The target is a winged helix family transcriptional regulator from Erysipelotrichaceae, possibly a single domain of the full protein.

Target sequence: MMTNYPSKSRYVALEGAIVYDSQTQTIRTPKTIVALTPSERRIVRRLVENQGEVVSREQLMLDLWNTSEYIGEGTLTTHISRLRRKLKRQIGCGLIQTVKGKGYKLPKR

The site spans strand and loop residues from Y11 to V19 and from R28 to I33, the end of a helix and the adjoining loop at K88 to G92, and R109. The binder is an antibody Fv.

Starting design: VH: EVQLVQSGAEVKKPGASVKVSCKASGYTFTSNYMHWVRQAPGQGLEWMGRINPNSGGTNYAQKFQGRVTMTRDTSISTAYMELSRLRSDDTAVYYCARDGFYYWGQGTLVTVSS VL: QSVLTQPPSVSEAPRQRVTISCSGSSSNMENDPIHWYQQLPGKAPKLLIYYNNLRPAGVSDRFSGSKSGTSASLAISGLQSEDEADYYCAADPDSSPGLVFGGGTKLTVL

Predicted complex (target, then binder):
Amino acid sequence: MMTNYPSKSRYVALEGAIVYDSQTQTIRTPKTIVALTPSERRIVRRLVENQGEVVSREQLMLDLWNTSEYIGEGTLTTHISRLRRKLKRQIGCGLIQTVKGKGYKLPKR
Amino acid sequence: EVQLVQSGAEVKKPGASVKVSCKASGYTFTSNYMHWVRQAPGQGLEWMGRINPNSGGTNYAQKFQGRVTMTRDTSISTAYMELSRLRSDDTAVYYCARDGFYYWGQGTLVTVSS
Amino acid sequence: QSVLTQPPSVSEAPRQRVTISCSGSSSNMENDPIHWYQQLPGKAPKLLIYYNNLRPAGVSDRFSGSKSGTSASLAISGLQSEDEADYYCAADPDSSPGLVFGGGTKLTVL
Repeated sequence: MMTNYPSKSRYVALEGAIVYDSQTQTIRTPKTIVALTPSERRIVRRLVENQGEVVSREQLMLDLWNTSEYIGEGTLTTHISRLRRKLKRQIGCGLIQTVKGKGYKLPKR
Repeated sequence: EVQLVQSGAEVKKPGASVKVSCKASGYTFTSNYMHWVRQAPGQGLEWMGRINPNSGGTNYAQKFQGRVTMTRDTSISTAYMELSRLRSDDTAVYYCARDGFYYWGQGTLVTVSS
Repeated sequence: QSVLTQPPSVSEAPRQRVTISCSGSSSNMENDPIHWYQQLPGKAPKLLIYYNNLRPAGVSDRFSGSKSGTSASLAISGLQSEDEADYYCAADPDSSPGLVFGGGTKLTVL
């Protein structure tokens, strides 16, 4: 149990002037706030917790749907694509990289 | 390679208007607000307002309300700031800055003198 | 009108450390993120620190930011002559469509 671990920093640096705000579970730039749906929050939290590392499709499917069976696989790709597009539209950067055959990651700064 | 390139320096008389342009490249122009910030010689930075380049909607600092007009032309990825009824204390460098205030134009000196 | 107060100037010798303060006039600054900009003569402002203490890629770790209550500080260690510039803090209140800039601090390296 990690309930008494020291908190990570509230703001996690992403590309450029983009941050993840861990307190509100939003992605932000100065003067723009991107609200995330519950599914998007689960995706972003997992990727941020593992920033710089590849997160497998299976892990993200478990986070979203409590299963990694193929029923969710095409749906995961759609969720990532929509989230990436939303981020590009609202803050000019899609942030999430696809690592072919492995999964997804948020690059370190 | 995000770039914001502004129009050249201008010399104006009191009472005239000036329109400064800011051409954006390297990103989707309509995805980010564009802000305008000015700086009088030897003085600090002063936020003037912003435009949503997608909708054309604006917010102006109260000090400039009624004298400033911010517009854009999405077909050429260019934002504009027009300041009317110029006074000598409007002499300043005018900057455009993309939302996030990480990318800035090079500045446009506007000199207002009789 | 919100006011962020910075000392007009600071100076320090090469290779030393300097801090530049930024204090809010009141109230809700405790929750507002603070950003810091460097402005070399004749140049546009450059983002040094955002969200109180984060550095963009390419900014030296000689620059650091901190915030406590209504006060924020920029620290510059290992001072170099190219650090001579004007430095601005900026508050980023969610309630405002723009940044609120401090008055600026001129740093001289003697």

Heavy and light chain residues carry the prefixes H: and L:, numbered sequentially along each chain, while target residues have no prefix. Every structure and every effect on binding here is computed, and none is measured.

What happens with H:Y27->N, in CDR-H1? The design outperforms the starting one in silico. Neither side chain makes steady contact with the target, so the effect is presumably indirect. Elsewhere, H:Y102 now packs against G16 and L:L99 against K31, while hydrogen bonds from H:D99 to T32, H:G100 to P30 and L:G98 to K31 disappear. This becomes the best design so far, and H:N27 is carried forward.

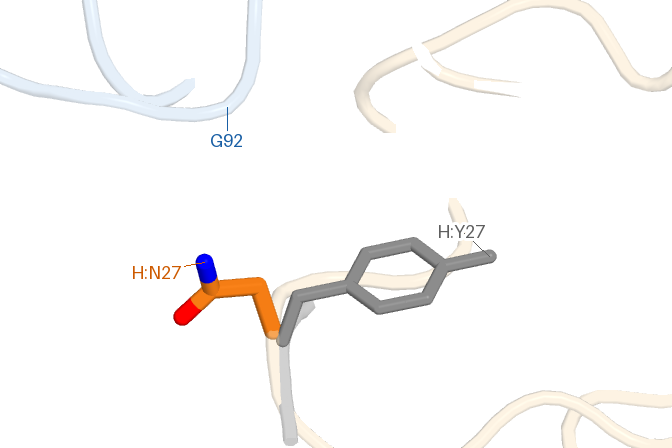
H:Y27->N near G92, with the old side chain in gray, the new one in orange and target residues in blue. Only one of the repeated predictions is pictured each time, with dashes for its possible hydrogen bonds; a bond that most other predictions lack is treated as absent in the text.

How does L:L54->E fare in CDR-L2? It is predicted to weaken binding greatly. The leucine rests on Y11 and A13, and with glutamate there is no reliable pose. A likely reason is that a carboxylate gives up favorable contact with water and gets little back from this largely nonpolar patch.

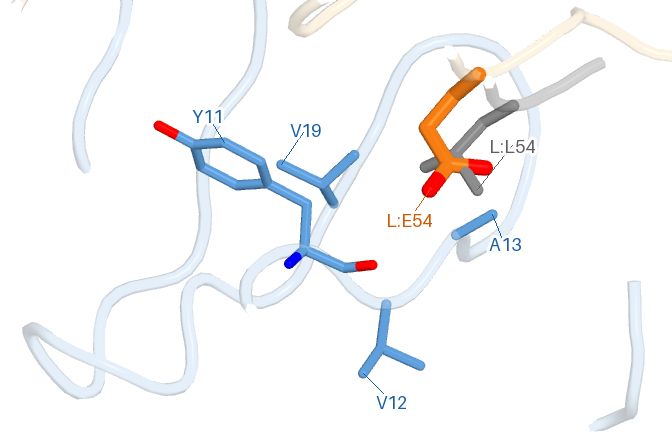
L:L54->E beside Y11, A13 and V19.

What about L:L54->V + L:P56->S in the same loop? The pair performs about level with the best design so far in silico. Valine keeps a hydrophobic contact, meeting A13 and V19 where leucine meets Y11 and A13. The proline only grazes G16 and R109, and the serine grazes R109 alone. The patch seems to accept a smaller aliphatic group, but the pair is not kept.

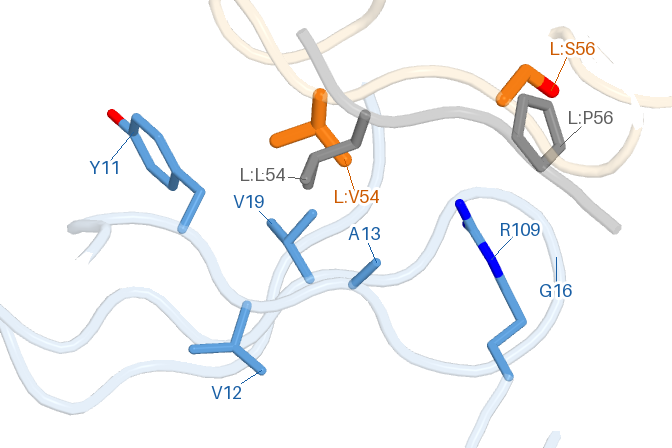
L:L54->V + L:P56->S with Y11, A13, G16, V19 and R109.

What does L:Y51->N do, also in CDR-L2? This design underperforms badly in silico. The tyrosine lies against Y11, V19, T29 and P30 and hydrogen bonds to the T29 backbone, whereas the asparagine variant cannot be placed with confidence. Asparagine can form hydrogen bonds, but it probably lacks the reach and broad ring face needed to join these two stretches of the target.

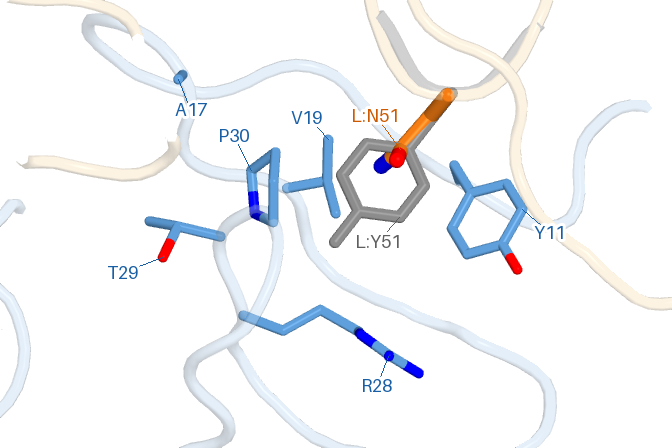
L:Y51->N laid onto the earlier design's pose, with Y11, V19, R28, T29 and P30.

What comes of H:R98->K + L:L54->V? Together they are predicted to strengthen binding. Neither arginine nor lysine at H:98, in CDR-H3, touches the target steadily. Valine again trades Y11 for V19 while keeping A13, and H:N32 gains a backbone-to-backbone hydrogen bond with Q90. Neither substitution is tested alone, so the credit cannot be assigned. Both are carried forward in the new best design so far.

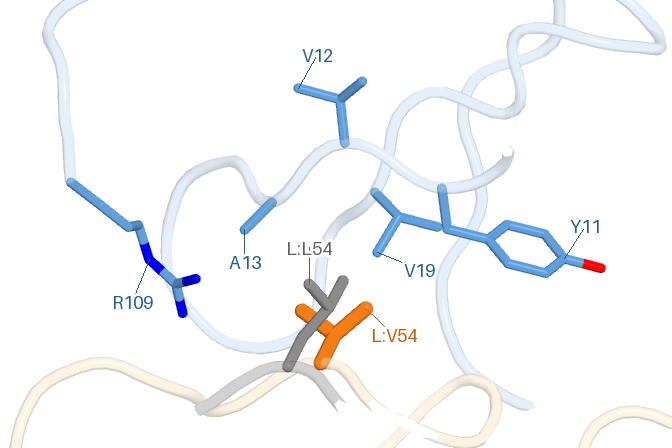
L:L54->V with Y11, A13, V19 and R109.

Where does L:L99->G, in CDR-L3, lead? Predicted binding weakens sharply. The leucine packs against K31, and the glycine variant has no dependable pose. Lysine has a long hydrocarbon stem beneath its charged tip, and glycine plausibly leaves that stem uncovered while also loosening the loop.

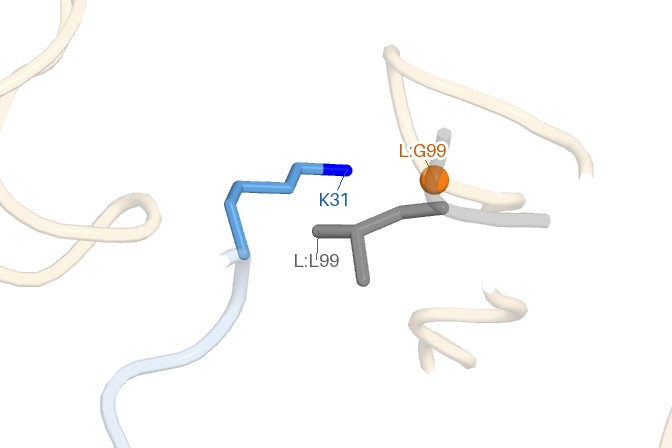
L:L99->G next to K31.

How do H:N32->L + L:Y51->D perform? They underperform by a wide margin in silico. In CDR-H1, H:N32 hydrogen bonds to T29 and T32, packs on T32 and pairs its backbone with that of Q90. L:Y51 by now also packs against R28 and hydrogen bonds to it. The variant yields no trustworthy pose. Leucine cannot make side-chain hydrogen bonds and aspartate has no ring, so either could be responsible, though losing this tyrosine has already been costly on its own.

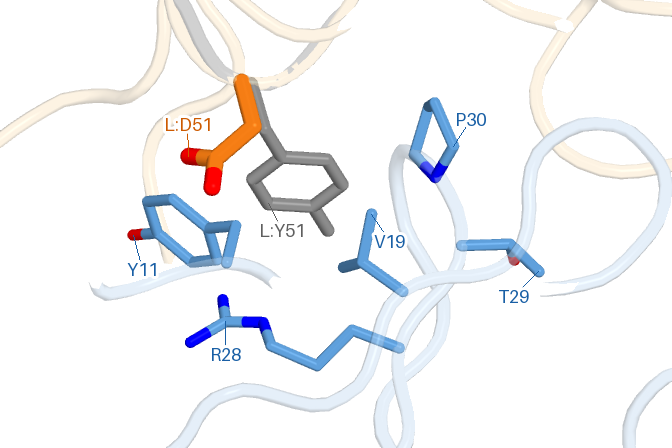
L:Y51->D laid onto the earlier design's pose, among Y11, V19, R28, T29 and P30.

What is the effect of H:S31->T + H:G100->R? The prediction is much weaker binding. The CDR-H1 serine rests against R89, and the CDR-H3 glycine just brushes T29 and P30. No convincing pose emerges after the change. Arginine may be too bulky here, and it brings positive charge toward a loop bearing R28 and K31, but the threonine's share is unknown.

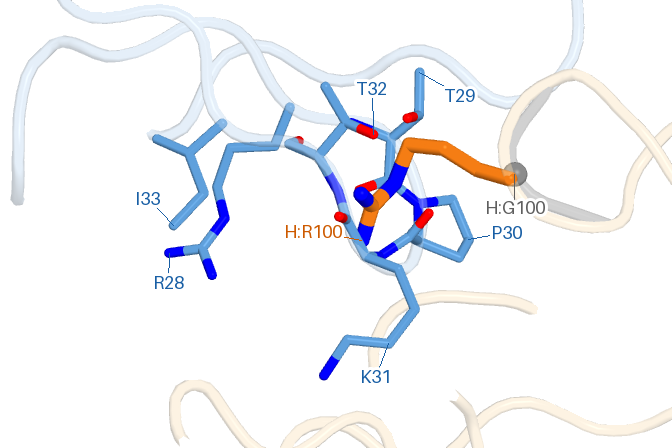
H:G100->R laid onto the earlier design's pose, beside the target segment from R28 to I33.

How does L:H35->Y turn out in CDR-L1? It underperforms heavily in silico. Tyrosine packs on P30 just as histidine does, but other contacts fade: H:N32 no longer packs on T32, H:F101 leaves K31, and L:Y51 loses its hydrogen bond to R28. The larger ring may nudge the target loop out of register, so keeping a local contact need not preserve the interface.

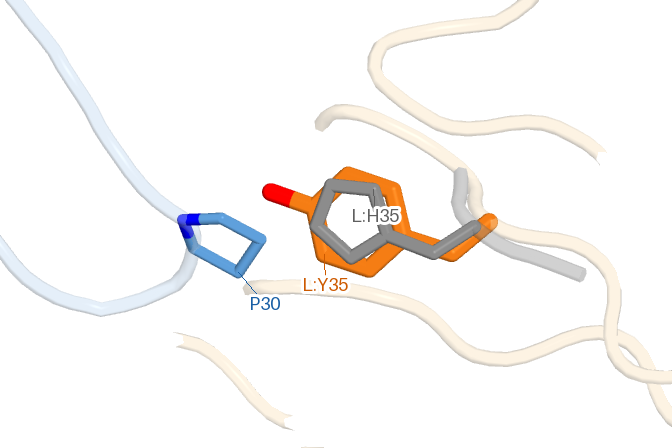
L:H35->Y beside P30.

What follows from H:T30->H + L:D92->E? The design underperforms in silico. At H:30, in CDR-H1, both residues only skim R89. In CDR-L3, the aspartate packs on K31, hydrogen bonds to its backbone and forms a salt bridge with it. Glutamate keeps the packing and hydrogen bond and adds P30, but its salt bridge goes to R28. Meanwhile L:D94 loses its own bridge to R28, H:H35 leaves K31, and H:S31 gains a hydrogen bond to the G92 backbone. The longer acid may upset the charge pairing, although its effect is not isolated.

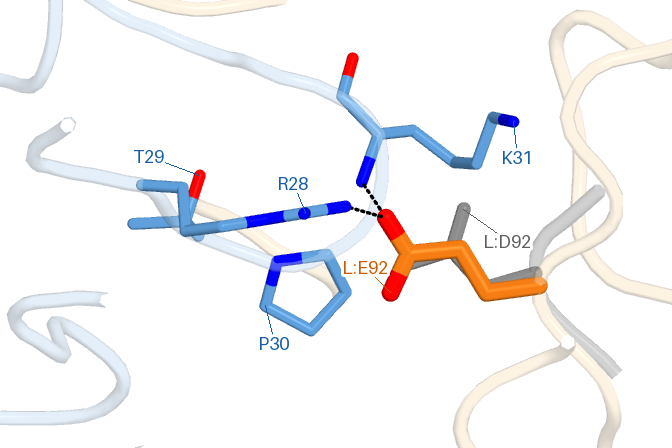
L:D92->E with R28, T29, P30 and K31.

And L:D92->F + L:D94->E, both in CDR-L3? Binding is predicted to weaken severely. The original aspartates pair with K31 and R28 respectively, and the variant finds no reliable pose. Phenylalanine replaces a charge with bulk, while glutamate keeps the charge but extends its reach. The first looks more disruptive, though this design cannot separate them.

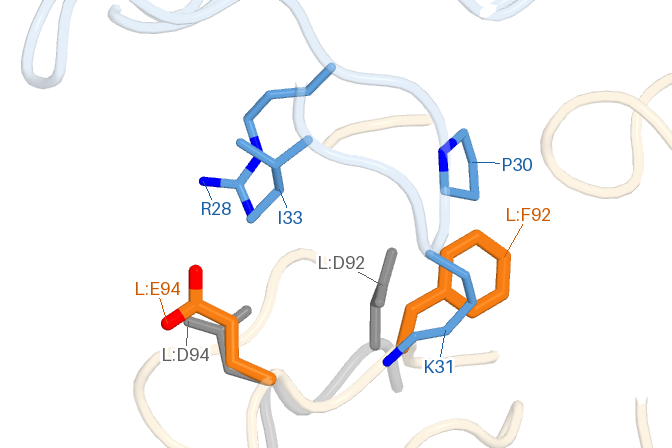
L:D92->F + L:D94->E laid onto the earlier design's pose, with R28, P30, K31 and I33.

What does H:G100->Y do by itself? It greatly underperforms the best design so far in silico. Glycine makes only glancing contact with T29 and P30, yet with tyrosine the complex cannot be modelled confidently. As tyrosine is uncharged, this result and the arginine one are consistent with a lack of room, or with a backbone shape that favors glycine.

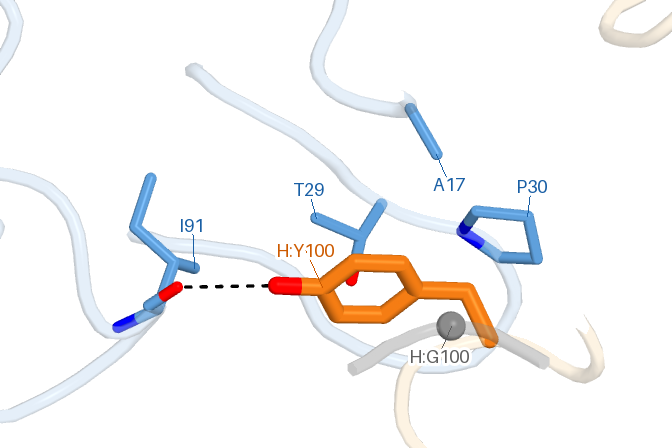
H:G100->Y near A17, T29, P30 and I91.

How does the interface respond to L:D92->A? The substitution is predicted to weaken binding by a large amount. Alanine still packs on K31 but has neither the salt bridge nor the hydrogen bond. L:Y50 gains contact with P30 and L:G98 a backbone hydrogen bond to K31, while H:N32 loses its hydrogen bonds to T29 and Q90 and its packing on T32. The aspartate may therefore help position the target loop for both chains.

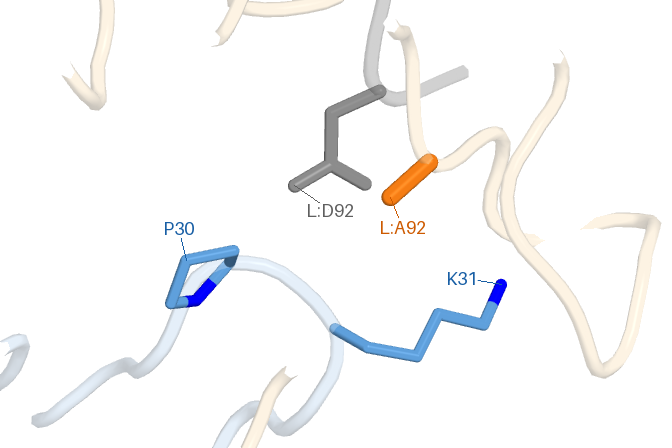
L:D92->A beside P30 and K31.

What should we expect from L:Y51->E + L:L99->M? In silico, the pair underperforms drastically. Tyrosine's contacts with Y11, V19 and R28 to P30, and leucine's with K31, give way to a complex with no credible pose. Glutamate could in principle pair with R28, but every replacement of this tyrosine has fared poorly, which points to the missing ring. Whether methionine alone is tolerated stays open.

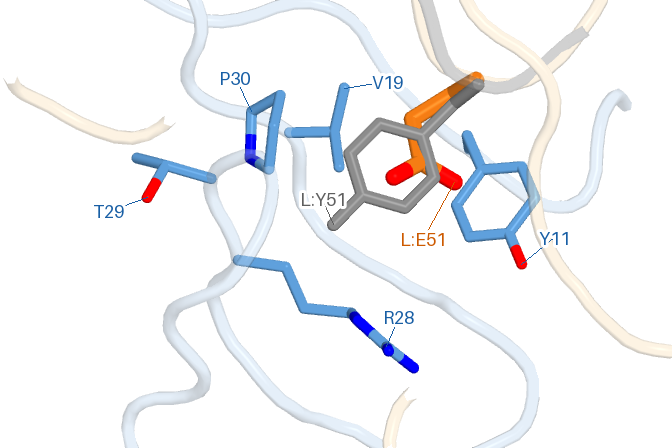
L:Y51->E laid onto the earlier design's pose, with Y11, V19, R28, T29 and P30.

How about H:N54->R, in CDR-H2? Predicted binding is essentially unchanged. Asparagine has no steady target contact, while arginine reaches R89 and packs against it, bringing like charges close together. Packing and repulsion may cancel, or this edge may simply matter little. The substitution is not kept.

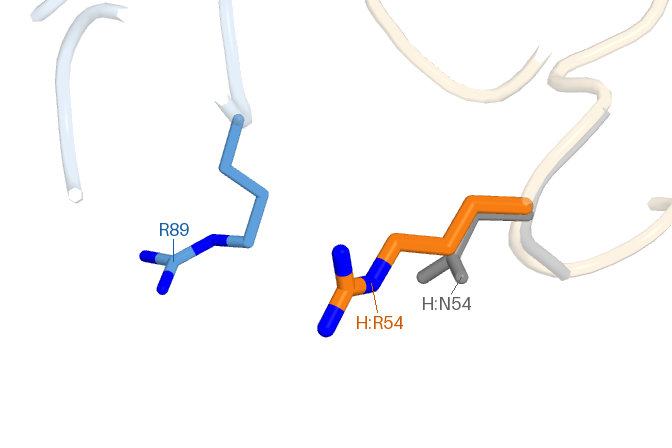
H:N54->R next to R89.

What does L:D92->G bring? It underperforms in silico. Glycine hardly touches K31, giving up the aspartate's salt bridge, hydrogen bond and packing. L:D94 gains contact with I33 and L:G98 a backbone hydrogen bond to K31, but H:H35 leaves K31 and H:N32 again loses its bonds to T29 and Q90. This supports a positioning role for the aspartate, though the contacts do not explain why glycine costs less than alanine.

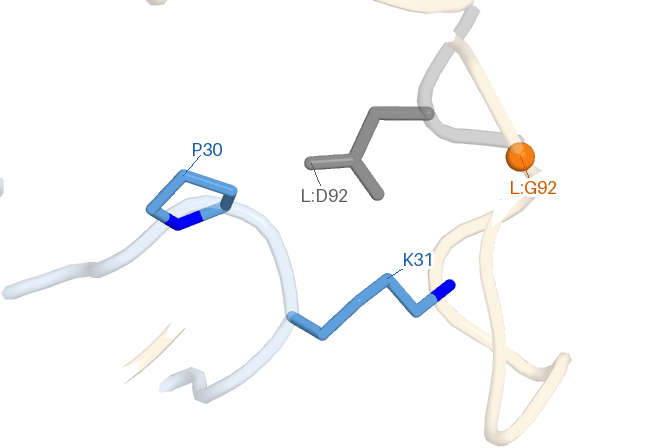
L:D92->G with P30 and K31.

The best design overall carries H:Y27->N + H:R98->K + L:L54->V. It far outperforms the starting design in silico, with a moderately confident predicted interface.

Final design: VH: EVQLVQSGAEVKKPGASVKVSCKASGNTFTSNYMHWVRQAPGQGLEWMGRINPNSGGTNYAQKFQGRVTMTRDTSISTAYMELSRLRSDDTAVYYCAKDGFYYWGQGTLVTVSS VL: QSVLTQPPSVSEAPRQRVTISCSGSSSNMENDPIHWYQQLPGKAPKLLIYYNNVRPAGVSDRFSGSKSGTSASLAISGLQSEDEADYYCAADPDSSPGLVFGGGTKLTVL

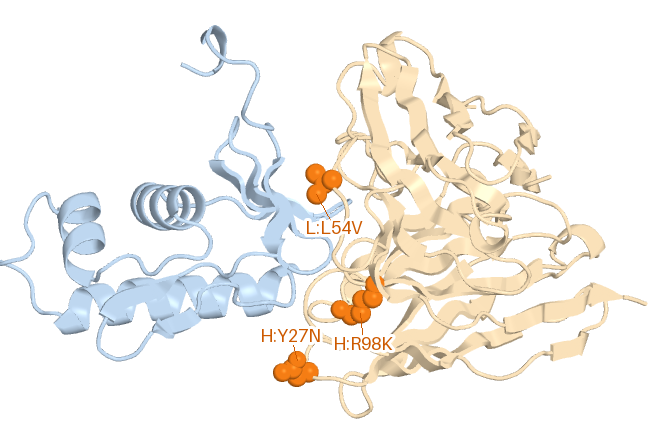
The whole final complex, with the target in pale blue, the binder in pale orange and side chains that differ from the start as orange spheres.

What, then, does this target want from a binder? The predictions favor a close fit around R28 to T32. That means tyrosine at L:51 to span Y11, V19 and this segment, aspartate at L:92 to pair with K31, and a hydrophobic side chain such as leucine at L:99 against the same lysine. They also favor histidine over tyrosine at L:35, glycine at H:100, and leucine or valine at L:54 near A13. H:N32 and L:D94 supply modelled polar contacts, though neither is tested alone, and L:Y50 and H:Y102 cover the loop at G16 and A17.

The predictions argue against acids at L:54 or in place of L:Y51, extra bulk beside P30, and stripping away the side chains that hold K31. Both predicted gains involve heavy chain positions without steady target contact, so such positions merit exploring while the central contacts stay intact.